Engineer: What is the target?

Analyst: It is a cupin domain-containing protein from Sphingomonas, possibly just one domain of it. The site spans several strands and loops, mixing aromatic, small nonpolar and charged side chains.

Engineer: The target sequence is: MRIFGLMAACALATSASAQTDPTAFAKSAEVKAMVASMAHDIKPTEEMLYRPLLAQAPYTVAIEYWVKPKQAASHLKEAEFVTVLEGSGTLVSGGTLKNAHHWYDETDGGEIVGGTTRALKPGDTFFVPEGTPHWFGIDGGKLVMLTMHVPRPAH

The starting design, a 66-residue minibinder, is: EKIQEVELSGVKFKAFLDEKLGQFYAKPDSISRWFPANAVLDEKGEIIQLEVYLPVREPVIFKAKQ

Modelled complex:
């Protein structure tokens, strides 16, 4: 029986400097290469690809490459930090989710009622607080985002 | 990355190992986001257990039937 998953946080993020500098780091060229790879890899049947870029448990910074919208969601115990890397789209956020389903602290599906709509373009940056409904629309073929879910510790 | 599809504790998951980061990620089919996870594999490399890191909770364990 083998357990894989959370390795020591330093094993991947660093080569020679793991013991003295636990910083996870990606050069801009590596970010661009990952986006190019995702553009190549996404299949016509997929709405989006999720690809981790940096991990330092419990945090993952990931690239999300979207070509079609998916369900609205809210995350009761996490915020979400986002910056747009490429493409364009729409953020609908706030209000309430109607007719969604619930799994643990996730609410997923249904429709946002009473939300705010914002156009998204490269460089746009936003923070979705815990429990806030959000949904992404796609314009012009793709919306590529750098994302991190930010858990709130128990109080 | 190679996605495995697996049913554990009555929940259908997609899961993969990010080999560069050494971290499993899992997504229940009914939920639109990925969670970090630990996996237990059998001798054939198939996932028989996921320990899913849900926020602000002890990790939740999902197991194959024995």

Analyst: All structures and effects on binding here come from a model's calculations, not from measurement.

Engineer: The first step changes the binder from A to I at position 39 and P to N at position 55. A39 forms a backbone hydrogen bond with target F4, and P55 rests on target K77 and E78. What happens?

Analyst: Predicted binding is about the same, so the start remains the working design. Both new residues only graze the target, and binder R57 loses its salt bridge to target D105. Gains elsewhere may compensate.

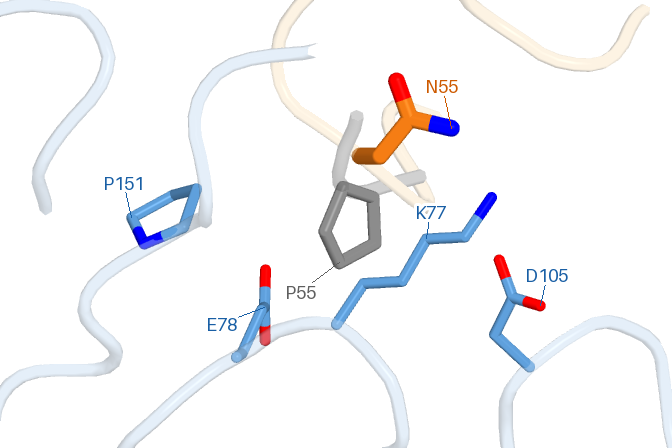
P to N at position 55 with target K77, E78, D105 and P151, showing the old side chain in gray, the new in orange and target residues in blue. Only one of the repeated predictions is pictured each time, with dashes for its possible hydrogen bonds; some don't hold up in repeat predictions, and the text doesn't count them.

Engineer: What about E to D at position 1, where the glutamate brushes target R51?

Analyst: That is expected to reduce affinity. D1 forms a salt bridge with R51, so the contacts don't explain the loss.

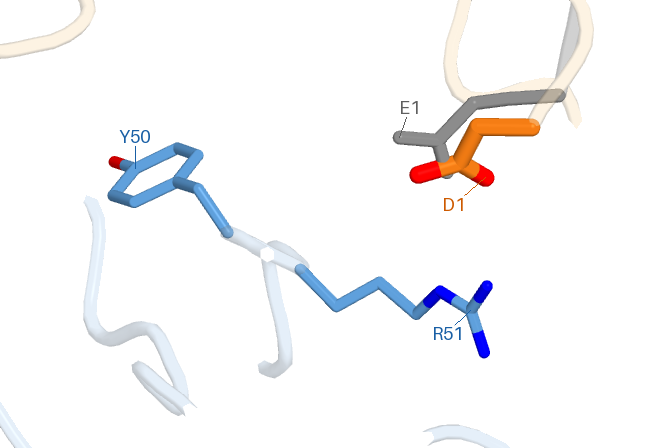
E to D at position 1, with target Y50 and R51.

Engineer: Next come F to H at position 24 and A to V at position 39. Both original residues contact target F4.

Analyst: Predicted binding is weaker. Neither replacement keeps a steady contact, and losing the hold on F4 may be the cost.

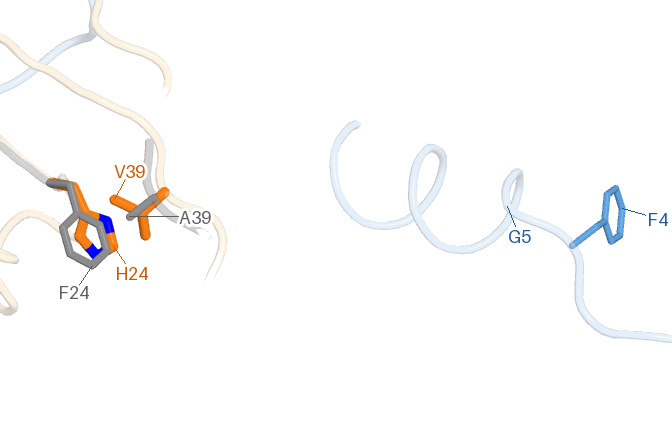
F to H at position 24 and A to V at position 39, with target F4 and G5.

Engineer: And Y to V at position 25? The tyrosine lies against target P52 and T60, hydrogen-bonding to T60.

Analyst: This is expected to be a weaker binder. Valine touches target Y50 and P52 but not T60. A short, branched, nonpolar side chain may fit poorly beside that hydroxyl.

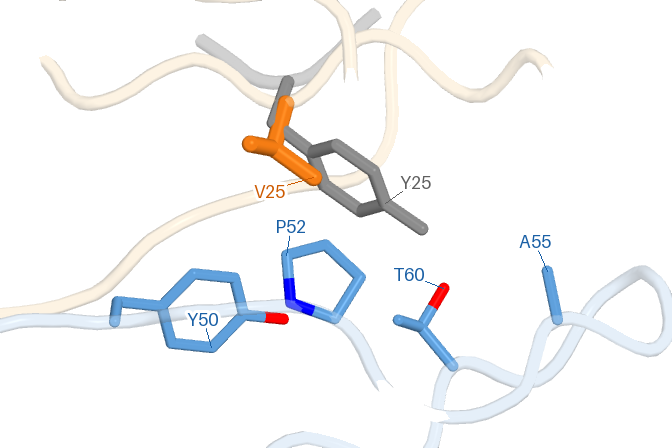
Y to V at position 25, with target Y50, P52 and T60.

Engineer: Now R to Y at position 33 and R to L at position 57. R33 lies against target H75, E106 and H149 and pairs with E78, while R57 pairs with target D105.

Analyst: Predicted binding is much weaker. Y33 keeps both histidine contacts, and L57 meets target P58 and P151, but both salt bridges vanish. These acidic residues probably favor positive partners.

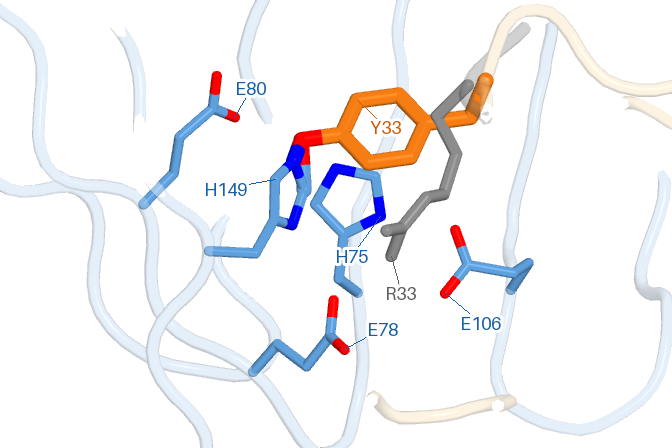
R to Y at position 33, with target H75, E78, E106 and H149.

Engineer: What of L to R at position 21 with N to G at position 38? L21 covers target P52, L53 and L54, and N38 skims target F4, G5 and L6.

Analyst: Expected affinity hardly moves, and the working design stays. G38 has no steady contact. R21 reaches target A55 and hydrogen-bonds to the L53 backbone, perhaps offsetting the lost packing.

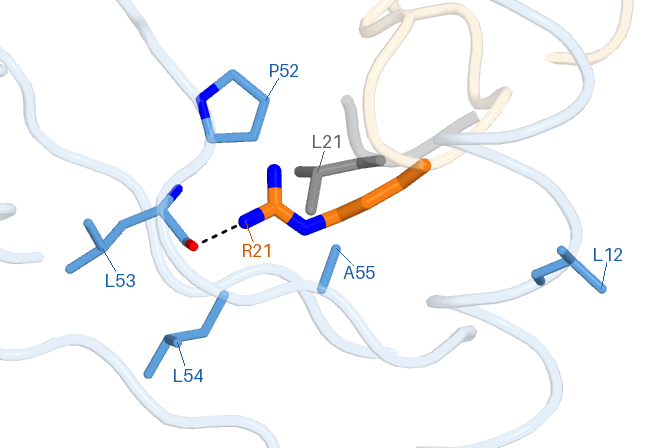
L to R at position 21, with target P52, L53, L54 and A55.

Engineer: Then S to D at position 32 and E to W at position 43. S32 hydrogen-bonds to target D108 through both side chain and backbone, and E43 has no steady partner.

Analyst: The pair is expected to reduce affinity. D32 keeps the backbone bond and pairs with target K70, while W43 finds no partner. The binder shifts and its R57 loses target D105, which may outweigh the new bridge.

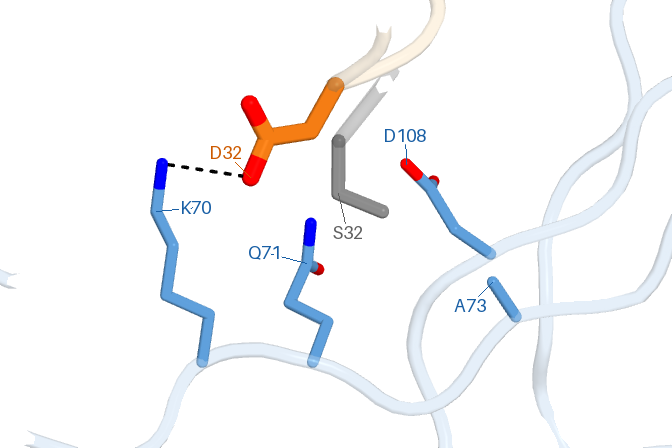
S to D at position 32, with target K70 and D108.

Engineer: How about P to M at position 36? The proline only just reaches target P58.

Analyst: Predicted binding is stronger, and this becomes the working design. Methionine settles against target A55, A57 and P58. Its long, flexible side chain probably covers nonpolar surface that proline leaves open.

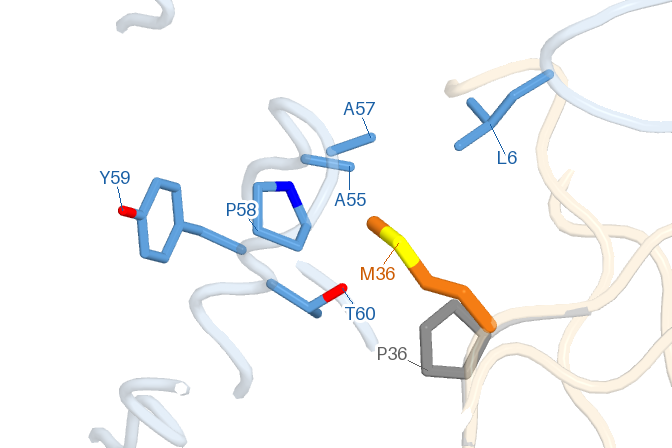
P to M at position 36, with target A55, A57 and P58.

Engineer: Next are Y to F at position 25, which contacts target P52 and T60, and M to A at position 36, on that nonpolar patch.

Analyst: The result is expected to be a much weaker binder. F25 keeps the packing but lacks the hydroxyl that bonds to T60, and A36 hardly reaches the target. Both losses may contribute.

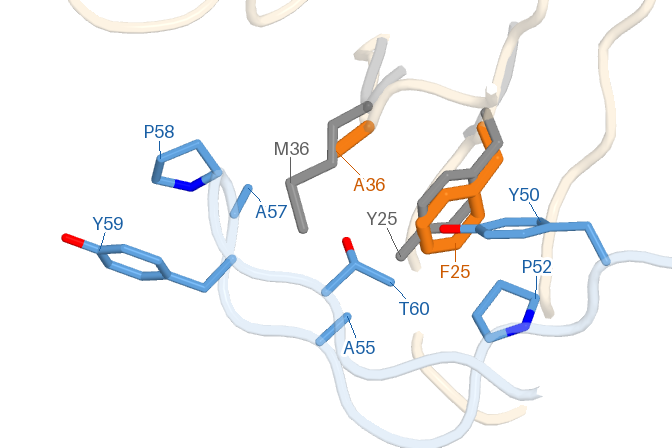
Y to F at position 25 and M to A at position 36, with target P52, A57, P58 and T60.

Engineer: What about F to V at position 24, against target F4, plus Y to I at position 25, against target P52 and T60?

Analyst: Predicted binding is weaker. V24 still touches F4, while I25 meets target Y50 and P52. Although binder Q23 now bonds to T60, a branched nonpolar residue again seems ill-suited to position 25.

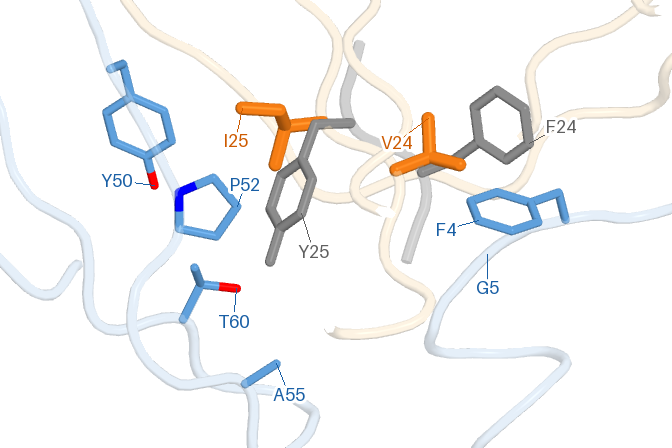
F to V at position 24 and Y to I at position 25, with target F4, Y50, P52 and T60.

Engineer: And Y to N at position 25 alone, replacing that same partner of target P52 and T60?

Analyst: Predicted binding is essentially unchanged, so Y25 stays. Asparagine only brushes target Y50 and P52, while binder Q23 bonds to T60. The ring is evidently dispensable, though the contacts don't explain why asparagine fares better than valine.

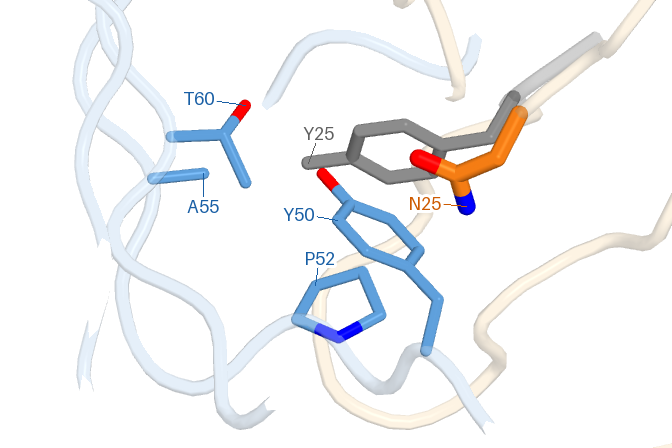
Y to N at position 25, with target Y50, P52 and T60.

Engineer: Now S to M at position 32 and V to G at position 56. S32 bonds to target D108, and V56 touches target K77, P151 and R152.

Analyst: Together they are expected to enhance affinity, and both enter the working design. M32 keeps the backbone bond and lies against target W66 and K70, while G56 merely grazes K77. Binder R57 gains target Y104, and binder K27 no longer sits near the like-charged K70. Added packing and less repulsion may help, but neither edit can be credited alone.

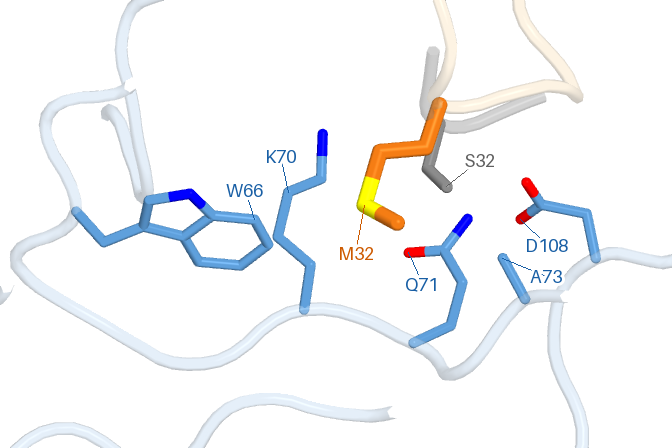
S to M at position 32, with target W66, K70 and D108.

Engineer: What follows from E to Y at position 1, which has no steady contact, and M to D at position 36, on target A57 and P58?

Analyst: Predicted binding weakens. Y1 meets target R51 and P52, D36 bonds to target T60, and the binder shifts. A charged group probably substitutes poorly for methionine on this nonpolar patch.

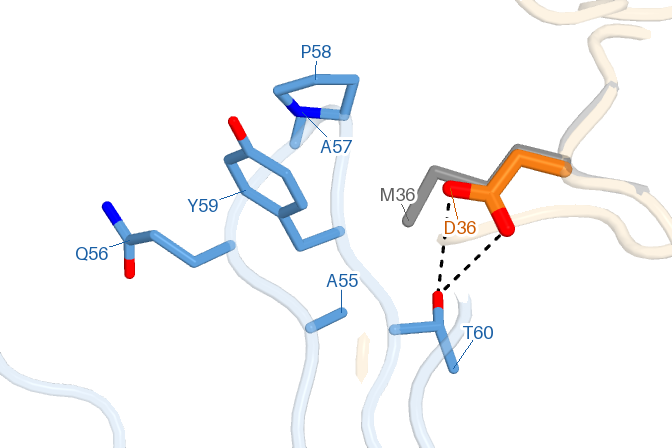
M to D at position 36, with target A57, P58 and T60.

Engineer: Next, F to G at position 16 and P to K at position 55. F16 rests on target P52, and P55 on target K77 and E78.

Analyst: These are expected to reduce affinity sharply. G16 loses the contact, while K55 touches target E78 and P151 and bonds to the P58 backbone. Removing both ring packing and proline's rigidity may be responsible.

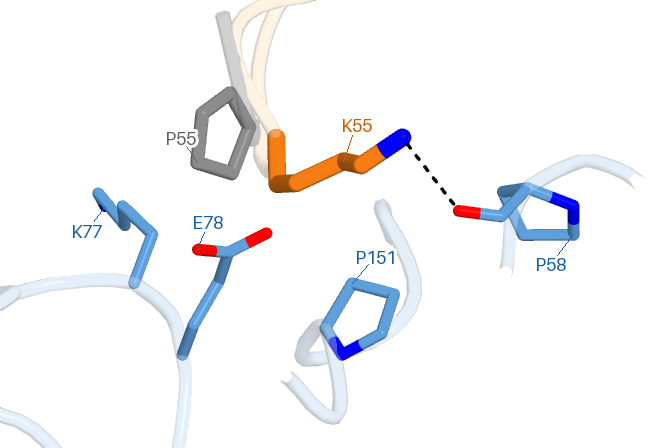
P to K at position 55, with target P58, K77, E78 and P151.

Engineer: And M to W at position 32 with M to V at position 36? M32 contacts target W66, K70 and D108, and M36 contacts target A57 and P58.

Analyst: This is expected to be a weaker binder. W32 keeps the same partners, but V36 only skims target P58 and T60, and the binder shifts. Valine may be too short, or tryptophan too bulky.

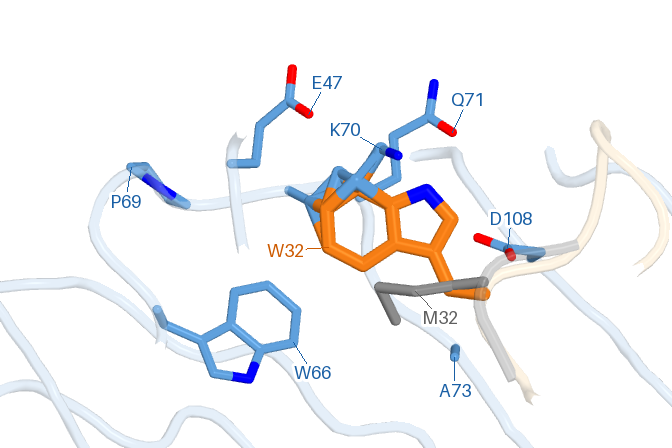
M to W at position 32, with target W66, K70 and D108.

Engineer: What about R to L at position 33 and P to E at position 55? R33 touches target H75 and H149 and pairs with E78, while P55 touches target K77 and E78.

Analyst: Predicted binding is far weaker. Both replacements still pack there, but the salt bridge is gone. Target E78 loses a positive partner and gains a negative neighbor, a plausible penalty.

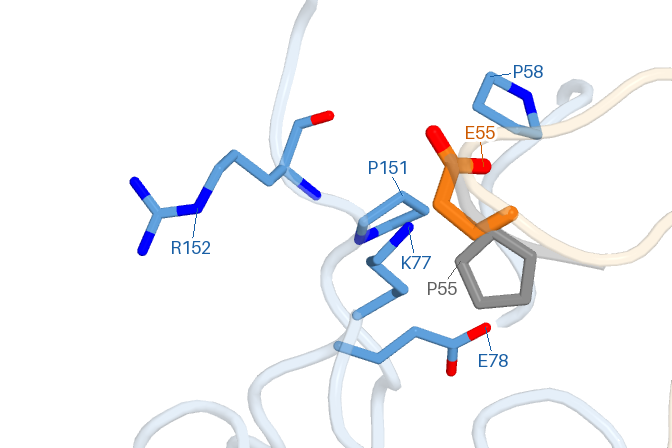
P to E at position 55, with target K77 and E78.

Engineer: Then L to M at position 21, on target P52, L53 and L54, with P to D at position 55, on target K77 and E78.

Analyst: The combination is expected to reduce affinity. M21 keeps those contacts and adds target A55, but D55 retains only K77. Binder R57 also loses target Y104 and D105, suggesting a disturbed loop.

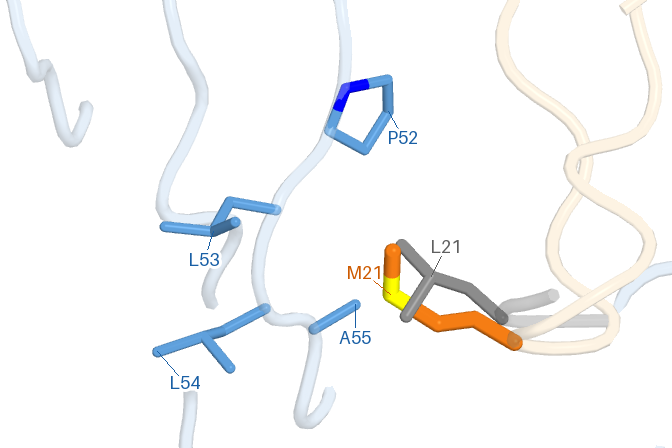
L to M at position 21, with target P52, L53, L54 and A55.

Engineer: How about W to L at position 34 and F to H at position 35? W34 lies on target Y50, and F35 on target W103 and E106.

Analyst: A much weaker binder is expected. L34 still touches Y50, but H35 loses W103, and binder M32 loses target W66. The target's rings probably prefer broad, nonpolar partners.

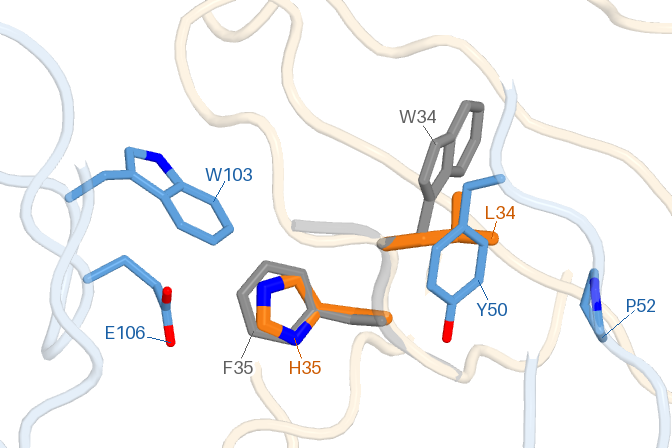
W to L at position 34 and F to H at position 35, with target Y50, W103 and E106.

Engineer: And F to Y at position 16 with L to N at position 21? Both originals touch target P52, and L21 also covers L53 and L54.

Analyst: Predicted binding is much weaker. Y16 only brushes target Y50 and P52, and N21 contacts just target A55. Uncovering this nonpolar stretch is a likely cause.

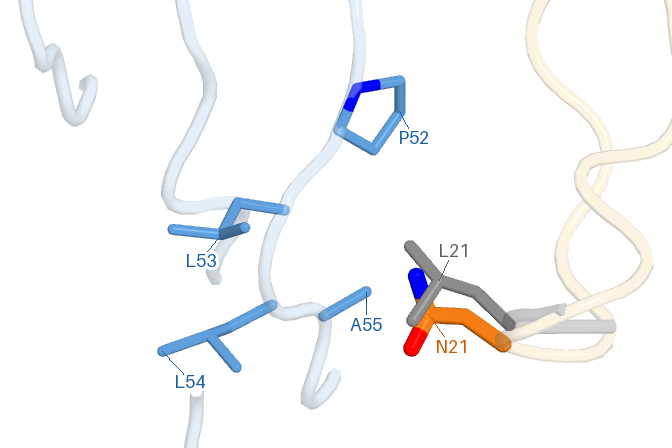
L to N at position 21, with target P52, L53, L54 and A55.

Engineer: Which design is best overall?

Analyst: The working design with P to M at position 36, S to M at position 32 and V to G at position 56. Its modelled interface is confident, and predicted binding is much stronger than at the start.

Its sequence is: EKIQEVELSGVKFKAFLDEKLGQFYAKPDSIMRWFMANAVLDEKGEIIQLEVYLPGREPVIFKAKQ

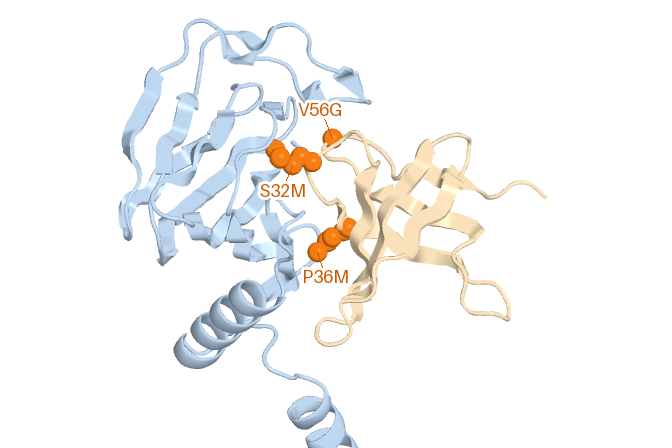
The final complex, with the target pale blue, the binder pale orange and side chains that differ from the start as orange spheres.

Engineer: What does this target want from a binder?

Analyst: The predictions favor broad nonpolar coverage. Binder F16 and L21 cover the stretch around target P52, binder W34 meets target Y50, and binder F35, L54 and F62 gather on target W103. Methionine suits position 36, against target A57 and P58. With glycine at 56, it also suits position 32, against target W66 and K70, keeping the backbone bond to D108.

They also favor arginines at binder positions 33 and 57, facing target E78 and D105, and tyrosine or asparagine at 25. They disfavor branched nonpolar residues at 25, short side chains at 36, charges at 55 and smaller replacements for the rings at 16, 34 and 35. Most of this evidence comes from paired edits, so individual preferences remain inferences.